The target was a PH domain protein from Prevotellaceae.

Target sequence: MLHTSYIFTQERGEQLLVIDRGRLARRQVVRLSEVVKVMPMKRLGGLSRFVMVVYGSDRMVAVEPENEDAFCKELMKRLKAYDETNE

Starting nanobody, numbered sequentially along the chain: QVQLVESGGGVVQTGDSLMLSCTVSGHTLSRLVLGWFRQTPRKQREFVAAIYVRRGATIYGNSVKGRFTVSRDNAKNMVYLRMNSLKPEDTAVYFCAVSLNRYADIENEDNVDYWGQGTQVTVSS

Backbone model:
């Protein structure tokens, strides 16, 4: 049984979102400093929901957290912290 | 209260270049997602270009990619659209657009918070 984990962490002063799709897949790491836009999305006429995160140079990742509202709130909180540092 | 005023429109010939400007007042430009749309009488409003806050990322509509360049000058609170190799199909009223959510997908008009009044661009054959 495969479970996707979304982990907000910090390494060497860099805020990260780590996406762990199980032991058979490589972890995907998103640097929050590279995030361009965050797009809540729907599939199948609203039967399925996901969040598209656009980052870096034309990269995207779709995330399907168990609690989308909590995930987006945490993501925006960490993005805001980065923005305050770089202003 | 954000206000947007476009300028630089006019009548030009096929193949010409033109630069549109948008003056933004009532908010600092550095935290805004900025975009350009255009409207013709026969079609719905079409996304043209956007410039995002993070990393200055730019995105273009397929019909203008490679010909148009969006940019901004945060010190002057101005947004620009450089239009090269103009075609009659580029004839439209061009609108400056702003989203206050710096991570919003401005290609979706529902995410636009403020619109300018528009400036006419006419490209003759």
């Amino acid at each position: 049984m495969l479970h996707t984990s979304y982990i907000f962490t910090q390494e060497r002063g860099e805020q990260l979102l780590v996406i762990d799709r199980g032991r058979l897949a490589r972890r995907q790491v998103v640097r929050l400093s590279e995030v361009v836009k965050v797009m809540p999305m729907k599939r199948l006429g609203g039967l399925s929901r996901f969040v598209m995160v656009v980052y870096g140079s034309d990269r995207m990742v779709a995330v399907e957290p168990e609690n989308e509202d909590a995930f987006c709130k945490e993501l925006m909180k960490r993005l805001k912290a980065y923005d305050e540092t770089n202003e | 209260q954000v206000q947007l005023v476009e300028s630089g429109g006019g009548v030009v010939q096929t193949g010409d270049s033109l630069m549109l400007s948008c003056t933004v007042s009532g908010h600092t430009l550095s935290r805004l997602v900025l975009g350009w749309f255009r409207q013709t009488p026969r079609k719905q409003r079409e996304f043209v270009a956007a410039i995002y806050v993070r990393r200055g990322a730019t995105i273009y509509g397929n019909s203008v990619k490679g010909r148009f360049t969006v940019s901004r000058d945060n010190a002057k609170n101005m947004v620009y659209l450089r239009m090269n190799s103009l075609k009659p199909e580029d004839t439209a009223v061009y609108f400056c657009a702003v989203s206050l959510n710096r991570y919003a997908d401005i290609e979706n008009e529902d995410n636009v918070d403020y619109w300018g009044q528009g400036t006419q661009v006419t490209v003759s054959s």

All structures and binding effects described here were computed, and only experiments could confirm them.

The first mutant changed Arg54 to Lys and Arg55 to Asp in CDR2, and modelling suggested much looser binding than for the starting template. Arg54 had formed a salt bridge with target Asp83, hydrogen-bonded to the backbone of target Leu32 and rested against target Ser33, Val35 and Tyr82. Arg55 had only grazed target Ser33 and Glu34. The mutant could not be placed reliably, and either mutation could have been responsible.

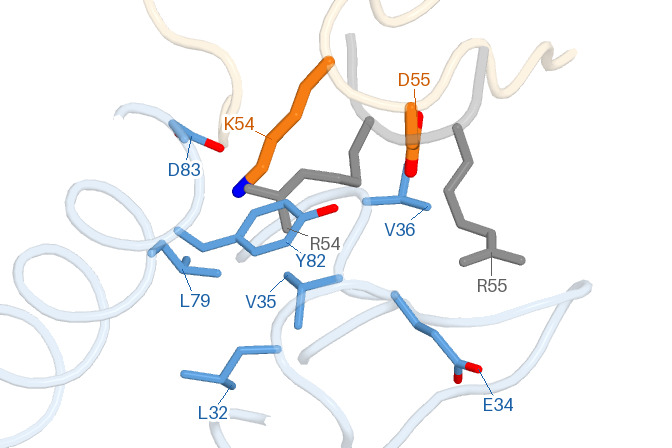
Arg54 to Lys and Arg55 to Asp, overlaid on the earlier pose near target Leu32, Glu34 and Asp83, with old side chains gray, new ones orange and target residues blue. The close-ups each come from a single predicted structure, whose polar contacts are dashed; the text counts only contacts that most of the models share.

With Arg54 to Tyr and, in CDR3, Tyr103 to His, the nanobody was likely a far weaker binder than the template. Tyr103 had lain against target Val35, Lys37, Met76 and Leu79, hydrogen-bonding to target Asp83 and pairing its backbone with that of target Val38. No convincing pose emerged. Losing the charge at 54 and shortening the ring at 103 may have undone two links to target Asp83 at once.

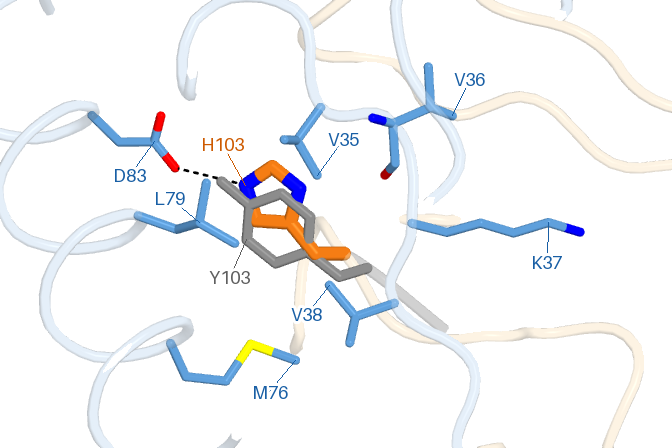
Tyr103 to His among target Val35, Val38, Met76, Leu79 and Asp83.

Relative to the template, Arg54 to Lys alone strengthened the predicted interaction. Lysine kept the salt bridge with target Asp83 but shed arginine's other contacts, so the contacts did not explain the gain. The result did point to Asp55 as the first mutant's problem, perhaps because it brought a negative charge near target Glu34. Lys54 entered the template.

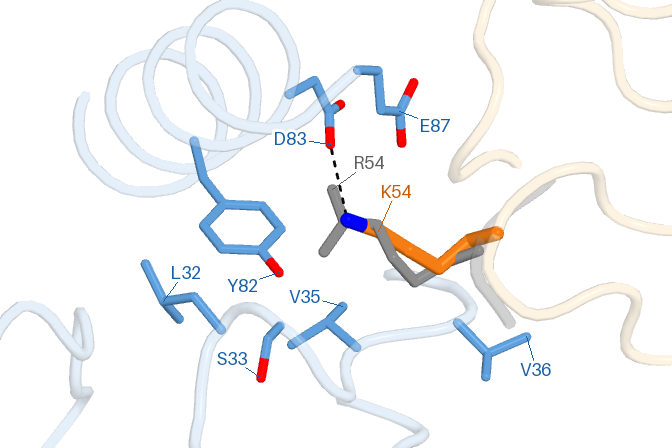
Arg54 to Lys beside target Leu32, Val35, Tyr82 and Asp83.

The model suggested that Arg55 to Gly with Ala57 to Lys, both in CDR2, left affinity about where it was. Gly55 gave up a marginal contact. Lys57 stayed against target Val36, as alanine had, and added a salt bridge with target Asp58, while the binder's Lys54 picked up target Val35. Neither mutation was kept at this point.

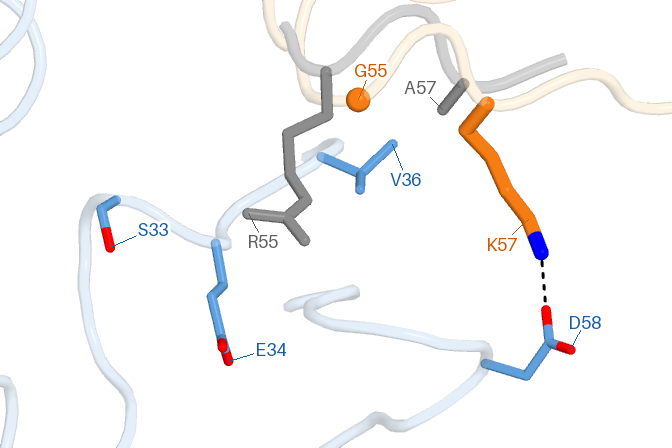
Arg55 to Gly and Ala57 to Lys near target Ser33, Glu34, Val36 and Asp58.

Asn101 to Tyr with Ala104 to Ser, in CDR3, was a probable impairment, and a large one. Asn101 had only brushed target Met76, and Ala104 target Lys37, yet the mutant had no dependable pose. Such faint contacts could not account for that, though disturbing the loop around the binder's Arg102 and Tyr103 might.

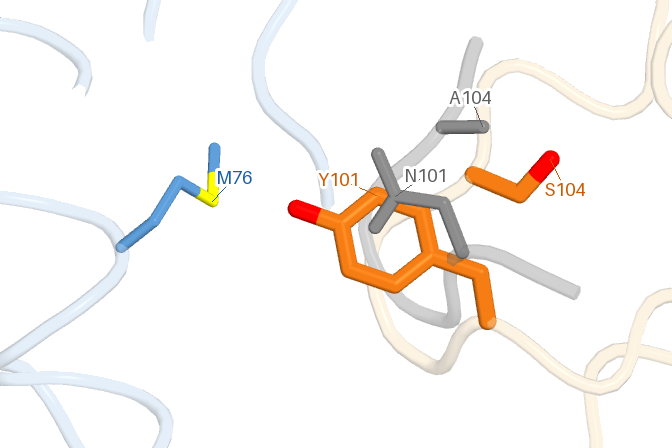
Asn101 to Tyr and Ala104 to Ser, shown with target Met76.

In the modelled complex, Ala57 to Lys on its own made no real difference to binding. The lysine again lay on target Val36 and paired with target Asp58, now also hydrogen-bonding to the backbone of target Ser57. Those bonds may have only repaid the cost of desolvating and ordering a flexible, charged side chain. The template stayed as it was.

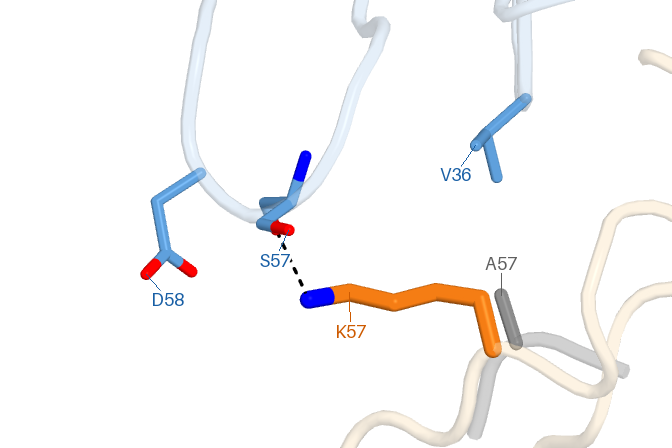
Ala57 to Lys with target Val36, Ser57 and Asp58.

Arg55 to Ser with Tyr103 to Asn gave a binder expected to be much looser than the template, with no trustworthy placement. Arg55 had scarcely met the target, whereas Tyr103 had covered target Val35, Met76 and Leu79 and bonded to target Asp83. Small, polar asparagine would cover that hydrophobic patch poorly, making it the likelier, though unproven, cause.

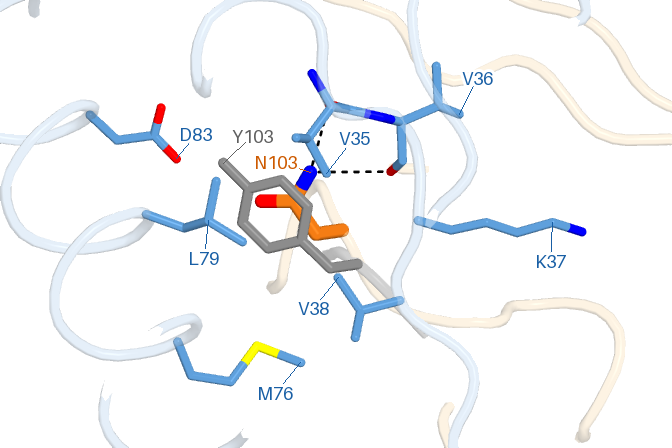
Tyr103 to Asn facing target Val35, Val38, Met76, Leu79 and Asp83.

Compared with the template, Arg31 to Ala in CDR1 and Arg102 to Gln in CDR3 together made the computed interaction far weaker. Arg31 had formed a salt bridge with target Glu87, and Arg102 with both target Asp83 and Glu87. Neutral side chains could not replace those ion pairs, which plausibly explained why no settled pose remained, although the share of each mutation was unknown.

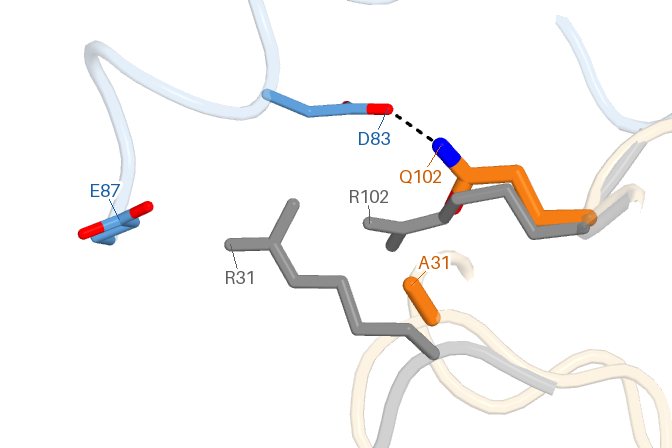
Arg31 to Ala and Arg102 to Gln opposite target Asp83 and Glu87.

Tyr103 to Leu, by itself, left predicted affinity far lower than before, and the binding mode became uncertain. Leucine is hydrophobic enough for target Val35, Met76 and Leu79, but lacks both the flat ring and a hydroxyl to offer target Asp83. Hydrophobicity alone was apparently insufficient here.

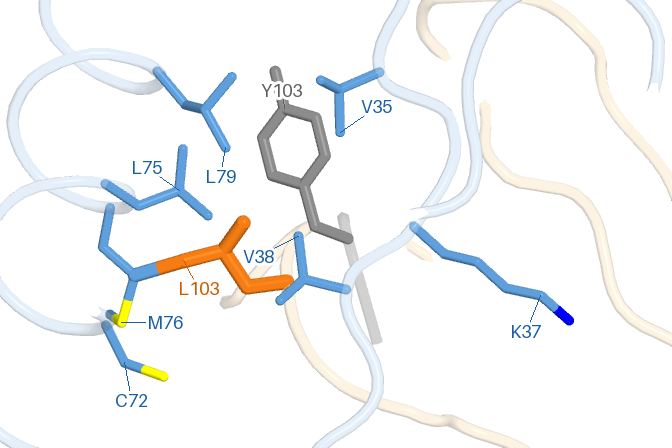
Tyr103 to Leu among target Val35, Val38, Met76 and Leu79.

Ile59 to Gln in CDR2, together with Tyr103 to His, was a probable severe setback. Ile59 had made only glancing contact with target Lys37, so suspicion fell on histidine, which is shorter and more polar than the tyrosine that had spanned the hydrophobic patch to target Asp83. Both His103 mutants lacked a credible pose, but each carried a second mutation.

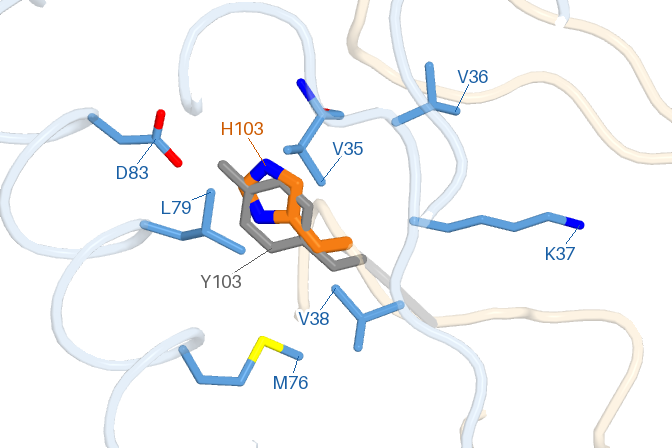
Tyr103 to His near target Val35, Lys37, Met76, Leu79 and Asp83.

The modelled complex suggested that Arg31 to Lys with Leu34 to Ala, both in CDR1, tightened binding. Lys31 preserved the salt bridge with target Glu87, and position 34 had no lasting target contact with either side chain. Elsewhere, the binder's Lys54 gained a hydrogen bond to the backbone of target Leu32, and its Tyr103 regained contact with target Lys37. The loops may have settled differently, but neither mutation could be credited alone. Both joined the template.

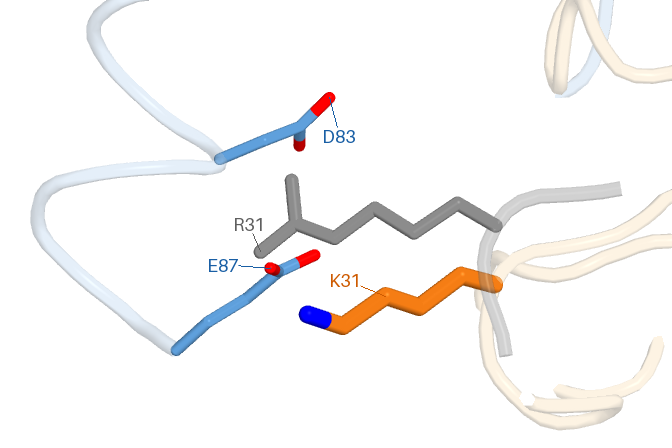
Arg31 to Lys with target Asp83 and Glu87.

Carrying Tyr52 to Ala in CDR2 and Tyr103 to Trp, the next mutant likely bound far more loosely than the template and could not be positioned with any certainty. Alanine removed a ring that had rested on target Val36 and Lys37. Tryptophan kept position 103 aromatic, but was bulkier and lacked the hydroxyl suited to target Asp83. Either might have been enough.

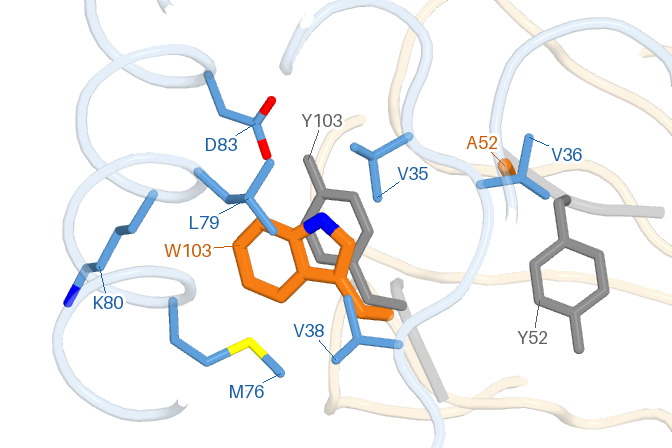
Tyr52 to Ala and Tyr103 to Trp around target Val35, Val36, Met76, Leu79 and Asp83.

Against the template, Val33 to Ala in CDR1 with Ala57 to Lys made the predicted interaction stronger. Lys57 repeated its contacts with target Val36, Ser57 and Asp58, while neither valine nor alanine at 33 touched the target consistently. The binder's Lys54 now also leaned on target Val36, and its Asp105 on target Lys37. Since Lys57 had been neutral earlier, the gain may have come indirectly from Ala33, or from Lys57 working better alongside the altered CDR1. Both were carried forward.

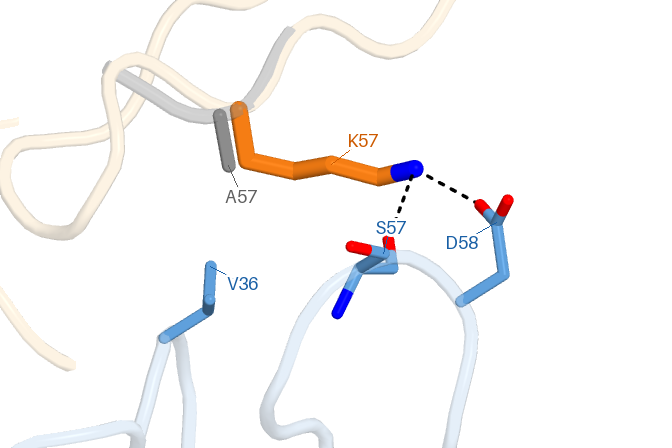
Ala57 to Lys alongside target Val36, Ser57 and Asp58.

According to the model, Tyr52 to Phe with Glu107 to Ile in CDR3 left affinity much lower, without a reliable pose. Tyr52 had lain on target Val36 and Lys37, and Glu107 had formed a salt bridge with that same lysine. Phenylalanine retained the ring, whereas isoleucine abolished the charge. The lost ion pair was the simpler explanation, though the tyrosine hydroxyl could also have mattered.

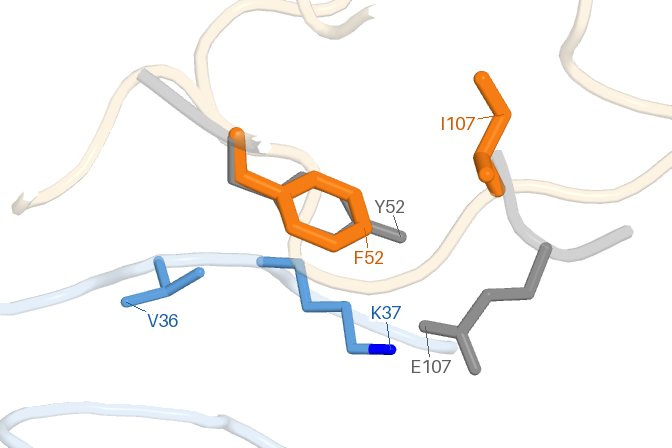
Tyr52 to Phe and Glu107 to Ile, overlaid on the earlier pose at target Val36 and Lys37.

Tyr52 to Ser with Arg55 to Thr was, by prediction, a large step backward. In this template Arg55 had touched target Gly56 and hydrogen-bonded to target Ser57. Threonine was probably too short to do the same, and serine could not cover target Val36 and Lys37 as the ring had. The mutant found no well-defined placement, and the two effects could not be separated.

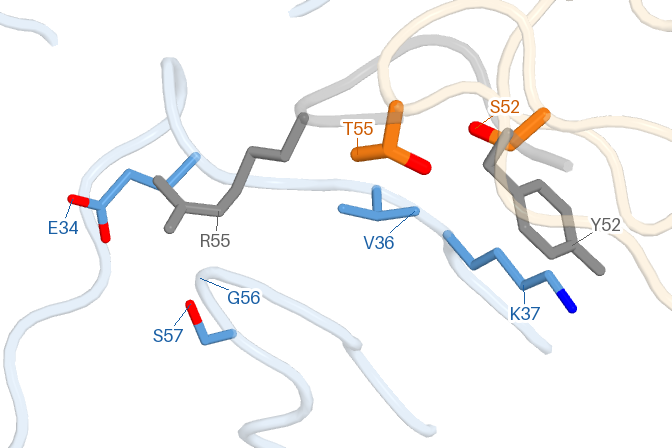
Tyr52 to Ser and Arg55 to Thr near target Val36, Lys37, Gly56 and Ser57.

Modelling indicated that Lys57 to Trp with Glu107 to Ser loosened binding greatly, leaving the pose unresolved. The mutations removed the partners for two salt bridges, one with target Asp58 and one with target Lys37. Because uncharged alanine had served at 57 before, the bulk of tryptophan or the missing acid at 107 seemed a likelier cause than the missing lysine.

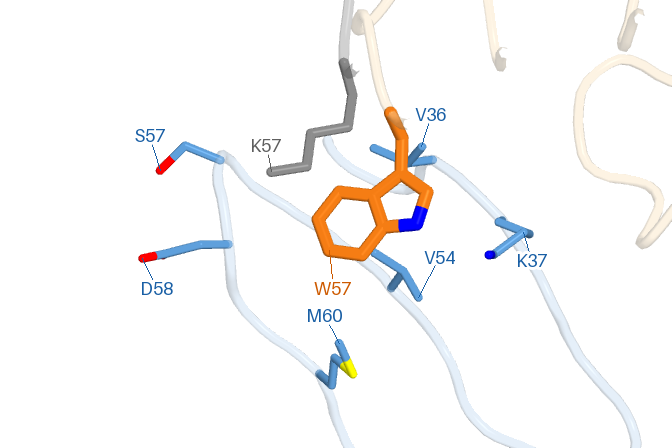
Lys57 to Trp near target Val36, Lys37, Ser57 and Asp58.

With Lys54 to Pro and Lys57 to Val, the binder was likely far looser than the template. Pro54 kept contact with target Val35 but lost target Val36, Tyr82 and the salt bridge to Asp83. Val57 still met target Val36 but no longer bonded to target Ser57 or Asp58. The binder's Lys31 also lost target Glu87, and a new hydrogen bond from its Arg55 to the backbone of target Gly56 did not compensate. Hydrophobic contact evidently could not stand in for these ion pairs, and proline may also have strained the loop.

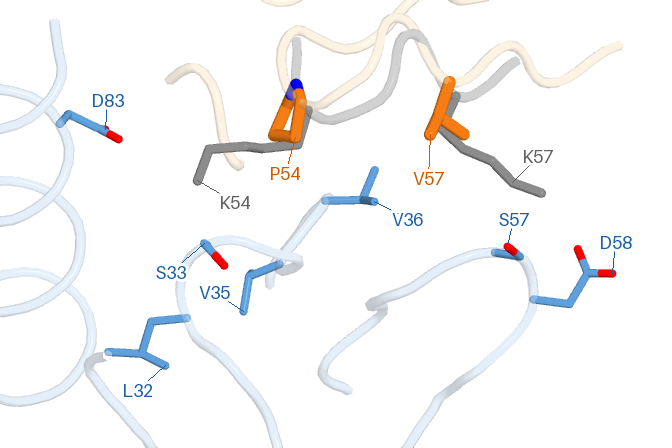
Lys54 to Pro and Lys57 to Val near target Val35, Val36, Asp58 and Asp83.

Relative to the template, Arg55 to Gly with Ala104 to Val strengthened the computed interaction. Gly55 gave up the contacts with target Gly56 and Ser57, and Val104 only skimmed target Lys37, as alanine had. The contacts therefore offered no explanation. Glycine may have eased the CDR2 turn, or valine may have steadied CDR3, but neither was tested alone. Both were kept.

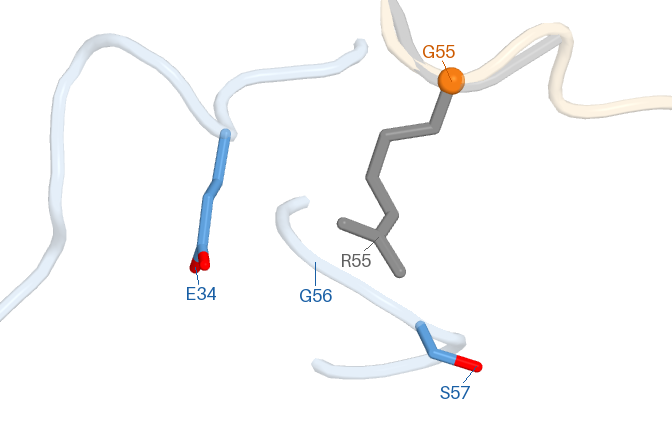
Arg55 to Gly near target Glu34, Gly56 and Ser57.

That mutant was the best design overall, with a confidently modelled interface and far better predicted binding than the starting nanobody. It carried Arg31 to Lys, Val33 to Ala, Leu34 to Ala, Arg54 to Lys, Arg55 to Gly, Ala57 to Lys and Ala104 to Val.

Final sequence: QVQLVESGGGVVQTGDSLMLSCTVSGHTLSKLAAGWFRQTPRKQREFVAAIYVKGGKTIYGNSVKGRFTVSRDNAKNMVYLRMNSLKPEDTAVYFCAVSLNRYVDIENEDNVDYWGQGTQVTVSS

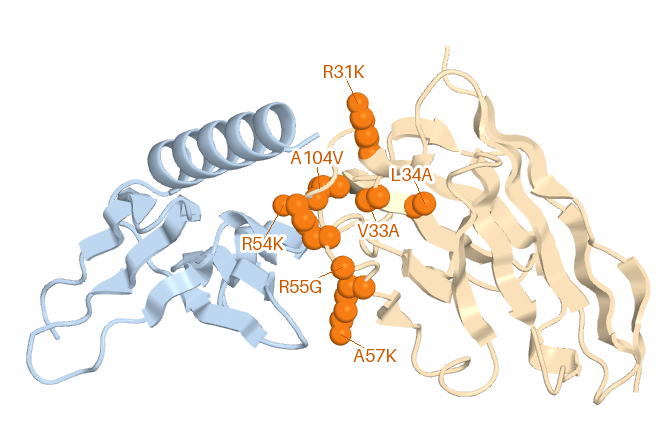
The whole final complex, with the target pale blue, the binder pale orange and side chains that differ from the start as orange spheres.

The predictions favored a binder that set a tyrosine into the target's hydrophobic patch and matched the charges around it. Tyr103 covered target Val35, Met76 and Leu79, bonded to target Asp83 and paired with the backbone of target Val38. Every mutant replacing it fared much worse, although only leucine was tested alone. Tyr52 lay over target Val36 and Lys37, and its replacements, always made with another mutation, also did poorly.

Target Asp83 and Glu87 called for positive side chains at binder positions 31, 54 and 102, with lysine preferred to arginine at 54. Target Lys37 was met by the binder's acidic Asp105, which was never varied, and Glu107. Lysine at 57 suited target Val36 and Asp58, though it brought no predicted gain by itself. Alanines at 33 and 34, glycine at 55 and valine at 104 appeared in improved mutants while making little or no target contact. On these predictions, the things to avoid were replacing either tyrosine, neutralizing the charges that faced target Lys37, Asp83 and Glu87, and putting an acid at binder position 55.